# Substitutions in a minibinder against a streptococcal DUF600 protein

The target was a DUF600 domain-containing protein from Streptococcus.

Target sequence: MCVEEMLNNIHKQIISASSEYVNHLAEYIYIYYVSERHLLSFDVFYKINNIYVERGEINRALSNNEYVNESSDKQCLLLDDCLSKIEEIRKYYVNLGEKPHTECFLVYDVLNDKLIVTYNYNARYETRPDDVHMTPEEEFDKWFSKVKSQGL

Starting binder: MNEEELEKAIEQLEELLELAKSGRPNVDKKTIRQAESLLKRLKRPDAKNPSFVVLQNEGDPDFWDFLIRLLQKLIARLEEER

Computed backbone of the complex, before any changes:
Amino acid sequence: MCVEEMLNNIHKQIISASSEYVNHLAEYIYIYYVSERHLLSFDVFYKINNIYVERGEINRALSNNEYVNESSDKQCLLLDDCLSKIEEIRKYYVNLGEKPHTECFLVYDVLNDKLIVTYNYNARYETRPDDVHMTPEEEFDKWFSKVKSQGL
Amino acid sequence: MNEEELEKAIEQLEELLELAKSGRPNVDKKTIRQAESLLKRLKRPDAKNPSFVVLQNEGDPDFWDFLIRLLQKLIARLEEER
Repeated sequence: MCVEEMLNNIHKQIISASSEYVNHLAEYIYIYYVSERHLLSFDVFYKINNIYVERGEINRALSNNEYVNESSDKQCLLLDDCLSKIEEIRKYYVNLGEKPHTECFLVYDVLNDKLIVTYNYNARYETRPDDVHMTPEEEFDKWFSKVKSQGL
Repeated sequence: MNEEELEKAIEQLEELLELAKSGRPNVDKKTIRQAESLLKRLKRPDAKNPSFVVLQNEGDPDFWDFLIRLLQKLIARLEEER
């Protein structure tokens, strides 16, 4: 299996798990993950019923007859599952002797079955103390705010 | 996060920083798990759920330098929020 094929397969598994968490109610799924030497991170937000919501606030976007179990336990199951898959990606690159990407943005259009992937290869979060970036969550929150404000 | 929670978080991070500096080659898994727990609790003070950041490859010789830098950045950020 080549690298592109492995990435497509694992990214689709991550998307599938993320979609199942919201009972397949999402119109769009937005994922940011980080995979650096000492740091892994995963987070997701959604567009549901034309409303942008984070993984712990799904029910704000649901109609009266819709429900998603957004408990801490269910969120941890999703996050653990997706982090495990991100580890598989990194191990695959390392086994081939190739440089893995360190962060990735996934935008999945559920209706059109279209996935847009953006990679970055520079470590951002393991830099020296004089560097600006603090945490993957700050980058994710910026992205959520940007998408929400622009209606993307 | 209210001022009381912020002050406690800073104290916990400073304690972890001292442990990481003092036991650099031998800091145990408990300290690593405390750092992960604090990272999860601190990122979303206004959200219902913690962030999901995981520290890995703790056996690498440069891990403790990385952990010290991370803890210093988090303390600095929290002190800016006061």

All structures and binding outcomes below were predicted computationally, not measured.

## The binder's central loops and flanking helices

The first mutant, combining the loop substitutions Q56R and N57F with F66L in helix 3, was expected to hurt binding. Neither it nor the starting binder had a reliable placement on the target, so contacts could not explain the result. The starting sequence was retained.

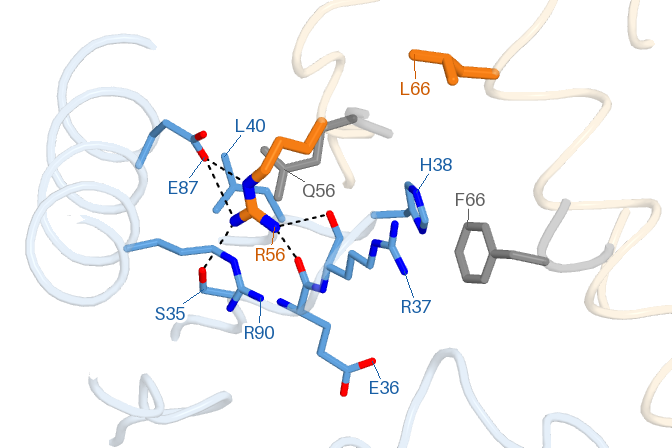
Binder Q56R and F66L with target E36, R37, H38 and L40, showing old side chains in gray, new ones in orange and target residues in blue. Dashes in these pictures mark polar contacts in a single prediction; the text counts only contacts that most of the models share.

K40S in helix 2, with D62E and R69A in helix 3, was expected to help. A defined pose emerged, with E62 forming a salt bridge to target R37, S40 grazing target E137 and A69 making no consistent contact. The longer acid may have reached the arginine more easily, although no substitution was tested alone. All three were carried forward.

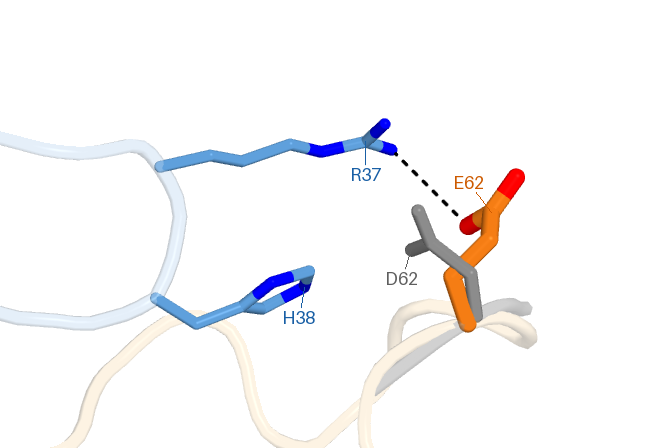
Binder D62E with target R37 and H38.

The loop substitutions P50W, F52Y and Q56Y were expected to leave binding about the same. The pose shifted: W50 lost most of the proline's packing against the target's S72–L79 helical stretch, Y52 moved onto target L39 and S41, and Y56 lost the glutamine's hydrogen bonds. New interactions, including a salt bridge from binder K48 to target E54, may have compensated. The best design so far was unchanged.

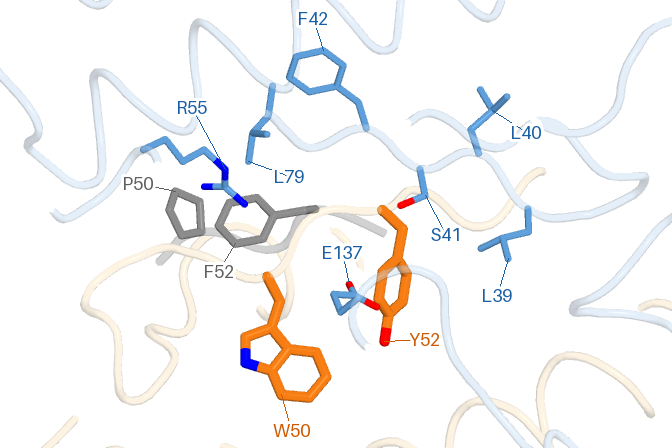
Binder F52Y and P50W with target L39, S41, F42, R55 and L79.

## Helices 2 and 3 and adjoining loops

Together, L39Q in helix 2 and A76G in helix 3 were expected to hurt greatly. The original residues had only brushed the target, binder L39 at T135 and E137 and binder A76 at H133, yet the mutant had no dependable pose. Glycine and the loss of a hydrophobic side chain may have destabilized the binder itself. The pair was dropped.

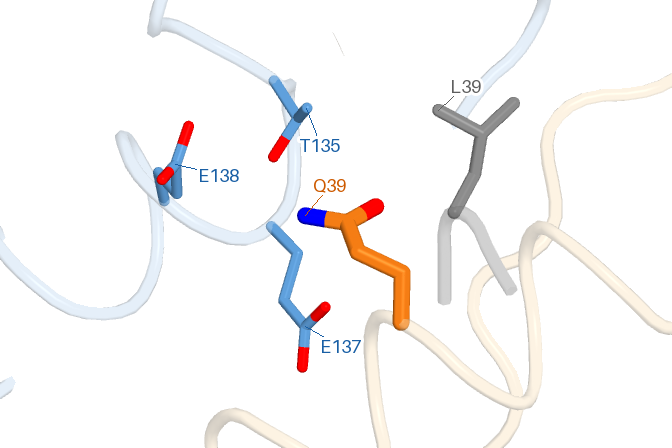
Binder L39Q, overlaid on the earlier pose, with target T135, E137 and E138.

A mutant with D60M in a loop and F63L in helix 3 was also expected to hurt severely and was discarded. Binder D60 had formed a salt bridge with target R37 and a hydrogen bond with target H38, against which binder F63 packed. Removing both the carboxylate and the ring plausibly explained why the pose became uncertain.

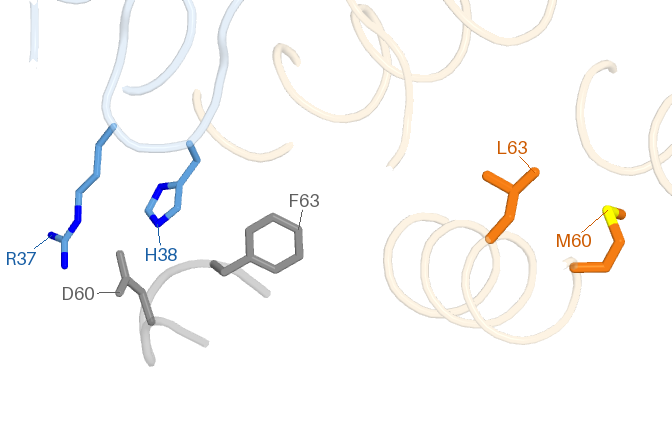
Binder D60M and F63L, overlaid on the earlier pose, with target R37 and H38.

R41E and P50S in the loops, plus R77L in helix 3, were expected to hurt. Binder R41 had no lasting contact, but P50 had rested on target S72, Q75, C76 and L79, and R77 had packed against target H133 and paired with target E138. Lost packing or lost charge pairing could account for the unresolved pose. None was kept.

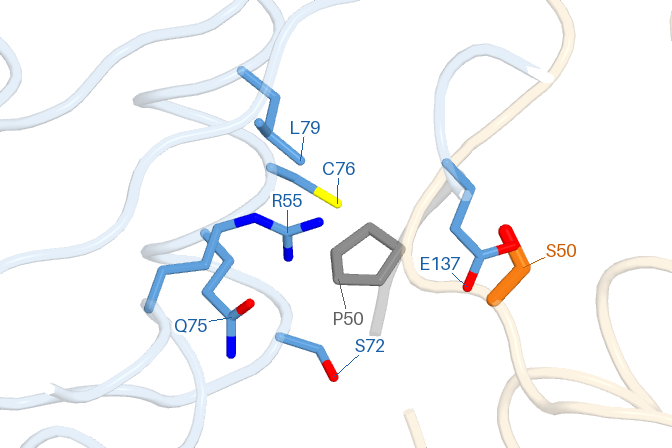
Binder P50S, overlaid on the earlier pose, with target S72, Q75, C76 and L79.

## The binder's strand and its neighbours

Combining V54Q in the strand with R41H and Q56S in the loops was expected to hurt greatly. Binder V54 had paired its backbone with target L40, while Q56 had hydrogen-bonded to the backbone of target E36, R37 and H38. Glutamine favors strands less than valine, and serine has a shorter reach than glutamine, so either may have undermined this pairing. The mutant lacked a reliable pose and was set aside.

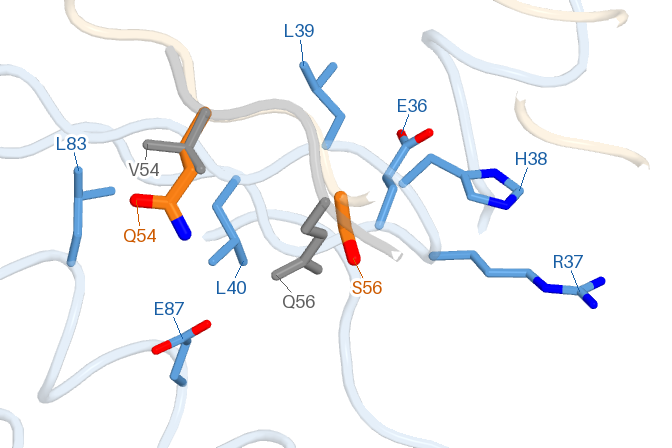
Binder Q56S and V54Q with target E36, R37, H38 and L40.

Loop substitution Q56H, paired with R77M in helix 3, was expected to do considerable harm. Histidine may not have reproduced the glutamine's hydrogen bonds, and methionine could not keep the salt bridge to target E138. No clear pose remained, and both were rejected.

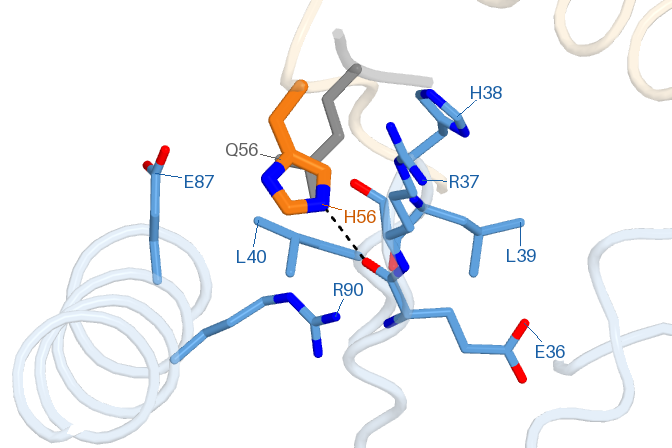
Binder Q56H with target E36, R37, H38 and L40.

Within helix 3, F63Y and A76E were expected to hurt. They added a hydroxyl to the ring that had packed on target H38 and a charge where alanine had skimmed target H133. The placement became too uncertain to show which mattered, and neither was retained.

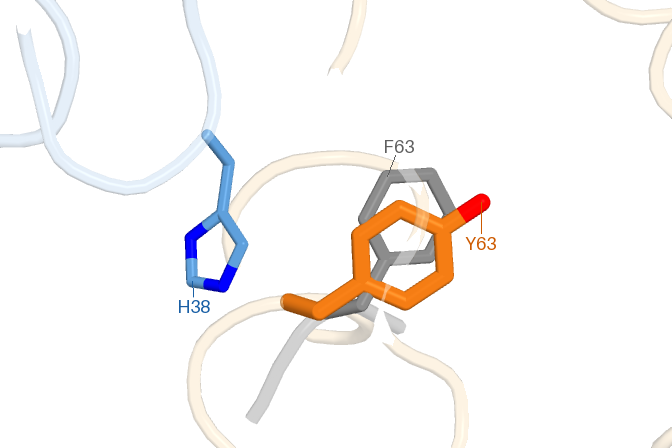
Binder F63Y with target H38.

S51P, in the loop before the strand, and D65A in helix 3 were expected to help greatly. Their own contacts did not change: position 51 still grazed target L79, and position 65 had no regular partner. Elsewhere, binder L55 and F66 gained packing on target L39, F66 also reached target Y125, and binder R44 no longer sat close to the like-charged target R55, though binder P50 lost target S72. A stiffer loop or a more stable helix may have improved the fit. This mutant became the best design so far.

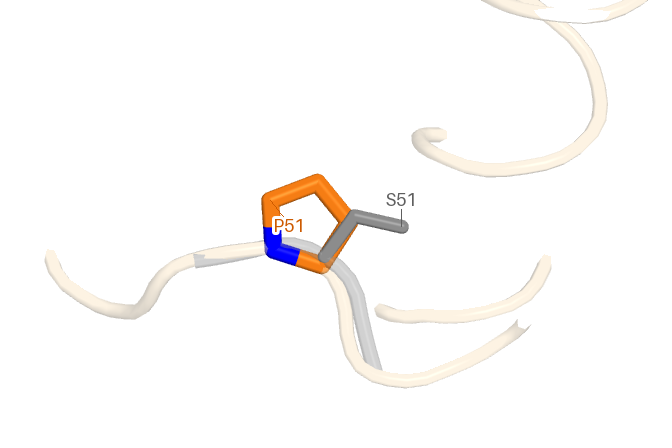
Binder S51P, with no target residue close enough to draw.

The loop substitutions L42R and F52L, with L55K in the strand, were expected to hurt badly. Binder L42 had made a backbone hydrogen bond to target E137, F52 had packed against target F42, L79 and E137, and L55 against target L39. Losing the ring and replacing two leucines with charged residues may have eroded hydrophobic packing. No reliable pose was found, and the mutant was dropped.

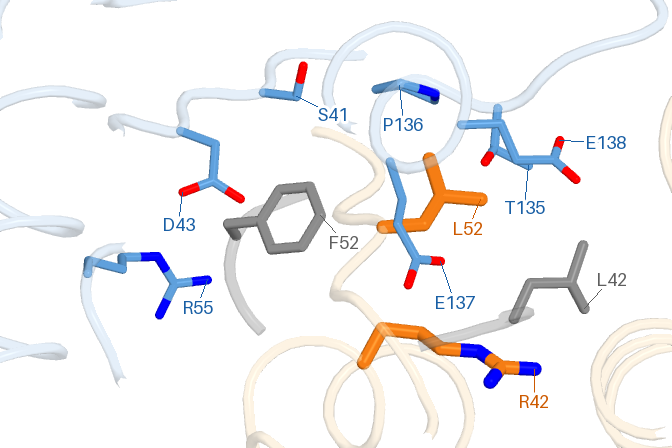
Binder F52L and L42R, overlaid on the earlier pose, with target S41, D43, P136 and E137.

F52M, V53I and N57T, in and around the strand, were likewise expected to hurt greatly. Binder V53 had fitted against target L39 and P136, and N57 had hydrogen-bonded to the backbone of target R37. The loss of a clear pose after such mild changes suggested that shape mattered here, beyond hydrophobicity. They were not carried forward.

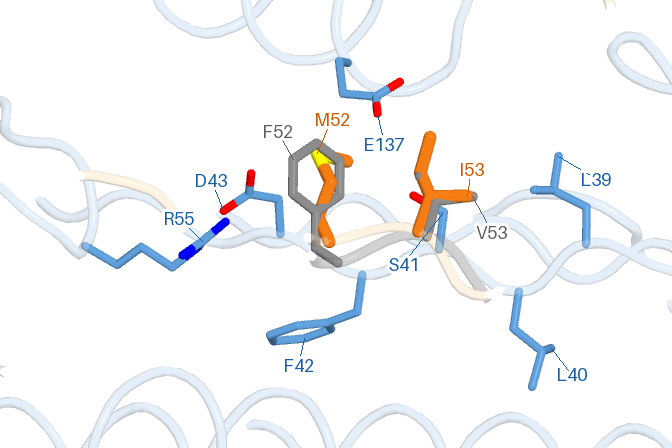
Binder F52M and V53I with target L39, S41, F42 and E137.

The mutant pairing L39P in helix 2 with V53F in the strand was expected to hurt severely. F53 packed on target L39 and S41 but no longer on P136. P39 packed against target E137, while binder L42 lost its hydrogen bond to that residue and binder R44 its salt bridge to target E54. A bulky ring or a helix-distorting proline may have displaced these contacts. Both were discarded.

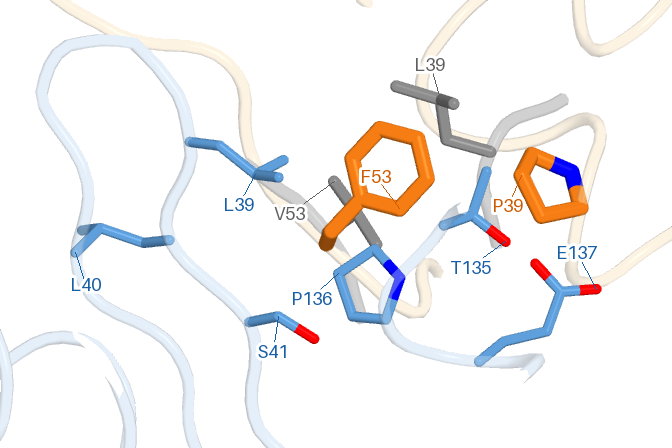
Binder V53F and L39P with target L39, S41, P136 and E137.

## The loop after helix 2 and surrounding positions

R44W in this loop and L74N in helix 3 were expected to hurt greatly. Tryptophan packed on target E54, R55 and G56 but gave up the arginine's salt bridges to target E54 and D141. N74 only brushed target T135, where leucine had packed. New salt bridges elsewhere apparently did not compensate, and the mutant was rejected.

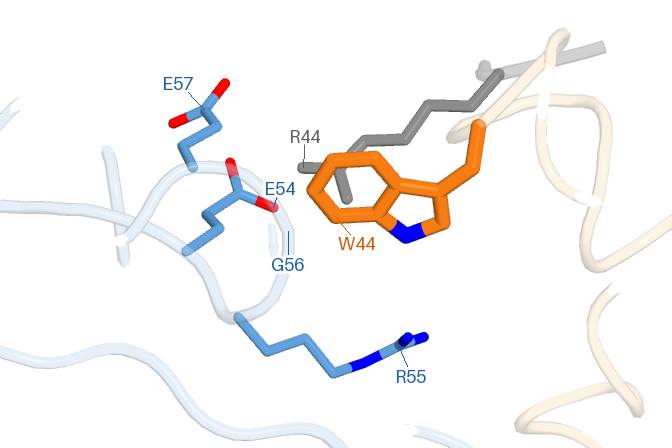
Binder R44W with target E54, R55, G56 and E57, the old binder overlaid on the new pose.

S40K in helix 2, L55V in the strand and Q56E just after it were expected to hurt substantially. The mutant restored the starting lysine, shortened the side chain lying on target L39, and removed the amide that could donate hydrogen bonds to the target backbone. Any of these might explain its ill-defined pose. It was not kept.

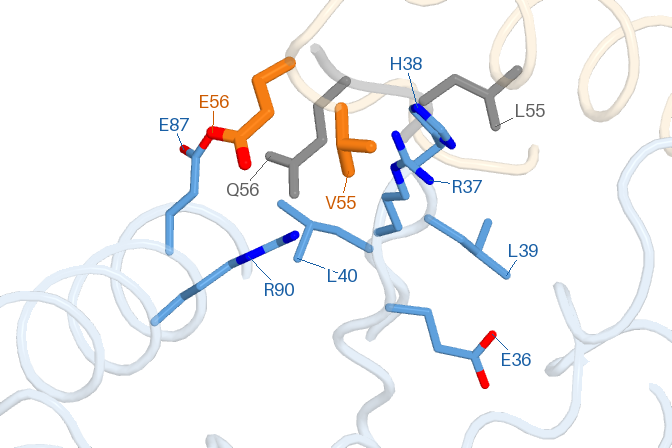
Binder Q56E and L55V with target E36, R37, H38 and L39.

Great harm was also expected from K43H in the loop, V53W in the strand and F63Q in helix 3. The original residues had packed on target E138, on target L39 and P136, and on target H38, respectively. Tryptophan may have been too large for the valine's site, but no dependable pose was available to check. The best design so far stood.

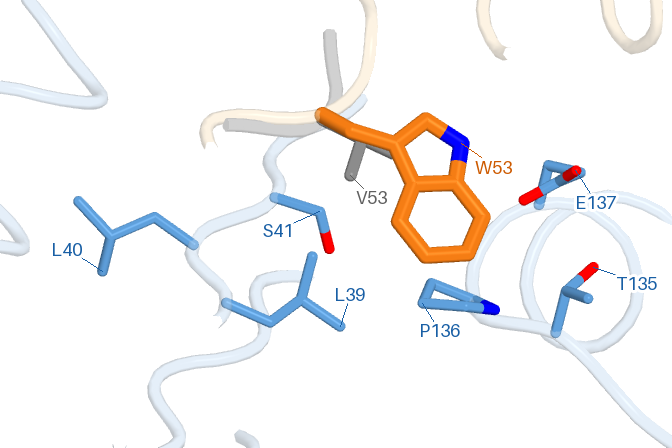
Binder V53W with target L39, S41 and P136.

The loop pair L42A and P51T was expected to hurt greatly and was dropped. Position 42 lost its backbone hydrogen bond to target E137, while T51 lightly touched target L79 and L83. Binder R44 also lost target D141, and binder L55 lost target L39. Since alanine retains the same backbone, the leucine or the proline probably helped position these loops.

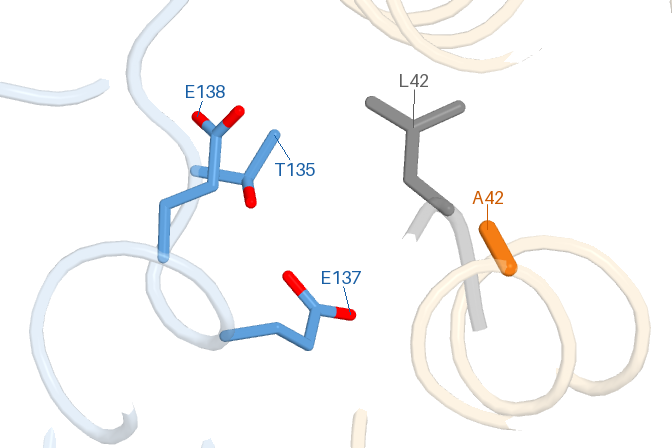
Binder L42A with target T135, E137 and E138.

G23N in helix 1 and A47R in the loop were expected to help. Neither position contacted the target consistently before or after, although binder R44 gained a backbone hydrogen bond to target E137. The benefit was probably indirect, and the contacts did not establish its source. Both were retained.

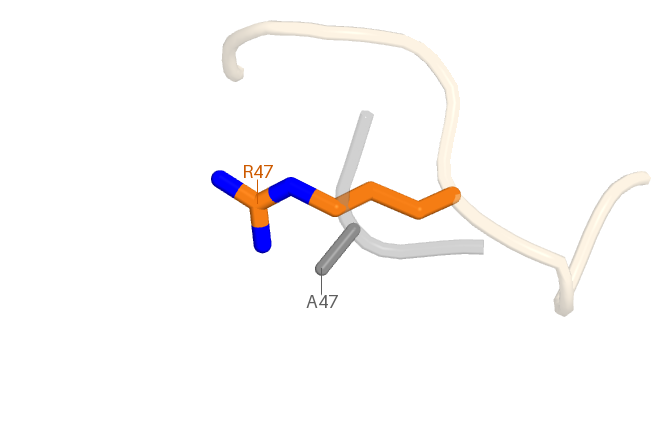
Binder A47R, with no target residue close enough to draw.

## The final design and the target's preferences

This last mutant was the best overall, carrying G23N, K40S, A47R, S51P, D62E, D65A and R69A. It had a confidently modelled interface and was predicted to bind far better than the starting design.

Final binder: MNEEELEKAIEQLEELLELAKSNRPNVDKKTIRQAESLLSRLKRPDRKNPPFVVLQNEGDPEFWAFLIALLQKLIARLEEER

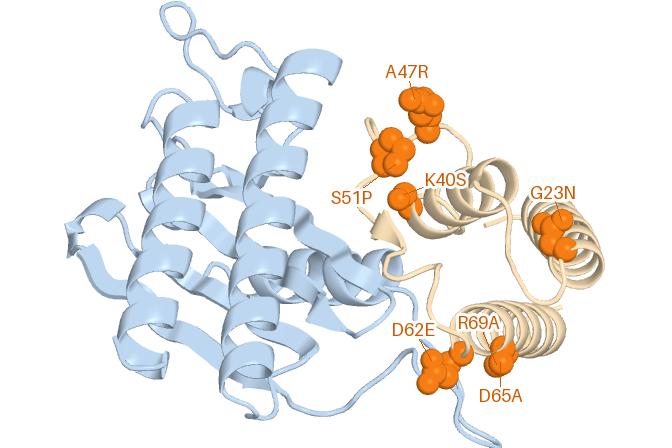
The final complex, with the target in pale blue, the binder in pale orange and side chains that differ from the start as orange spheres.

Because substitutions always came in groups, individual preferences remained inferences. The predictions favored backbone pairing of binder F52, V54 and Q56 with target F42, L40 and H38. Around it, they favored an aromatic residue at binder position 52, a compact valine at 53, leucine at 55, and amides at 56 and 57 to hydrogen-bond with the target backbone. On helix 3, binder F63 and F66 covered target H38, L39 and Y125, and binder L74 packed on target T135.

The favored charges were complementary: acids at binder positions 60 and 62 for target R37, and basic residues at 43, 44 and 77 for target E54, E138 and D141. Leucine at binder position 42 and prolines at 50 and 51 appeared to support the contacting loops.

The predictions argued against enlarging binder V53, removing these charge pairs, or putting proline or glycine at the helical positions tried. Changes to binder F52 and Q56 were tolerated only as tyrosines, alongside P50W and in a shifted pose.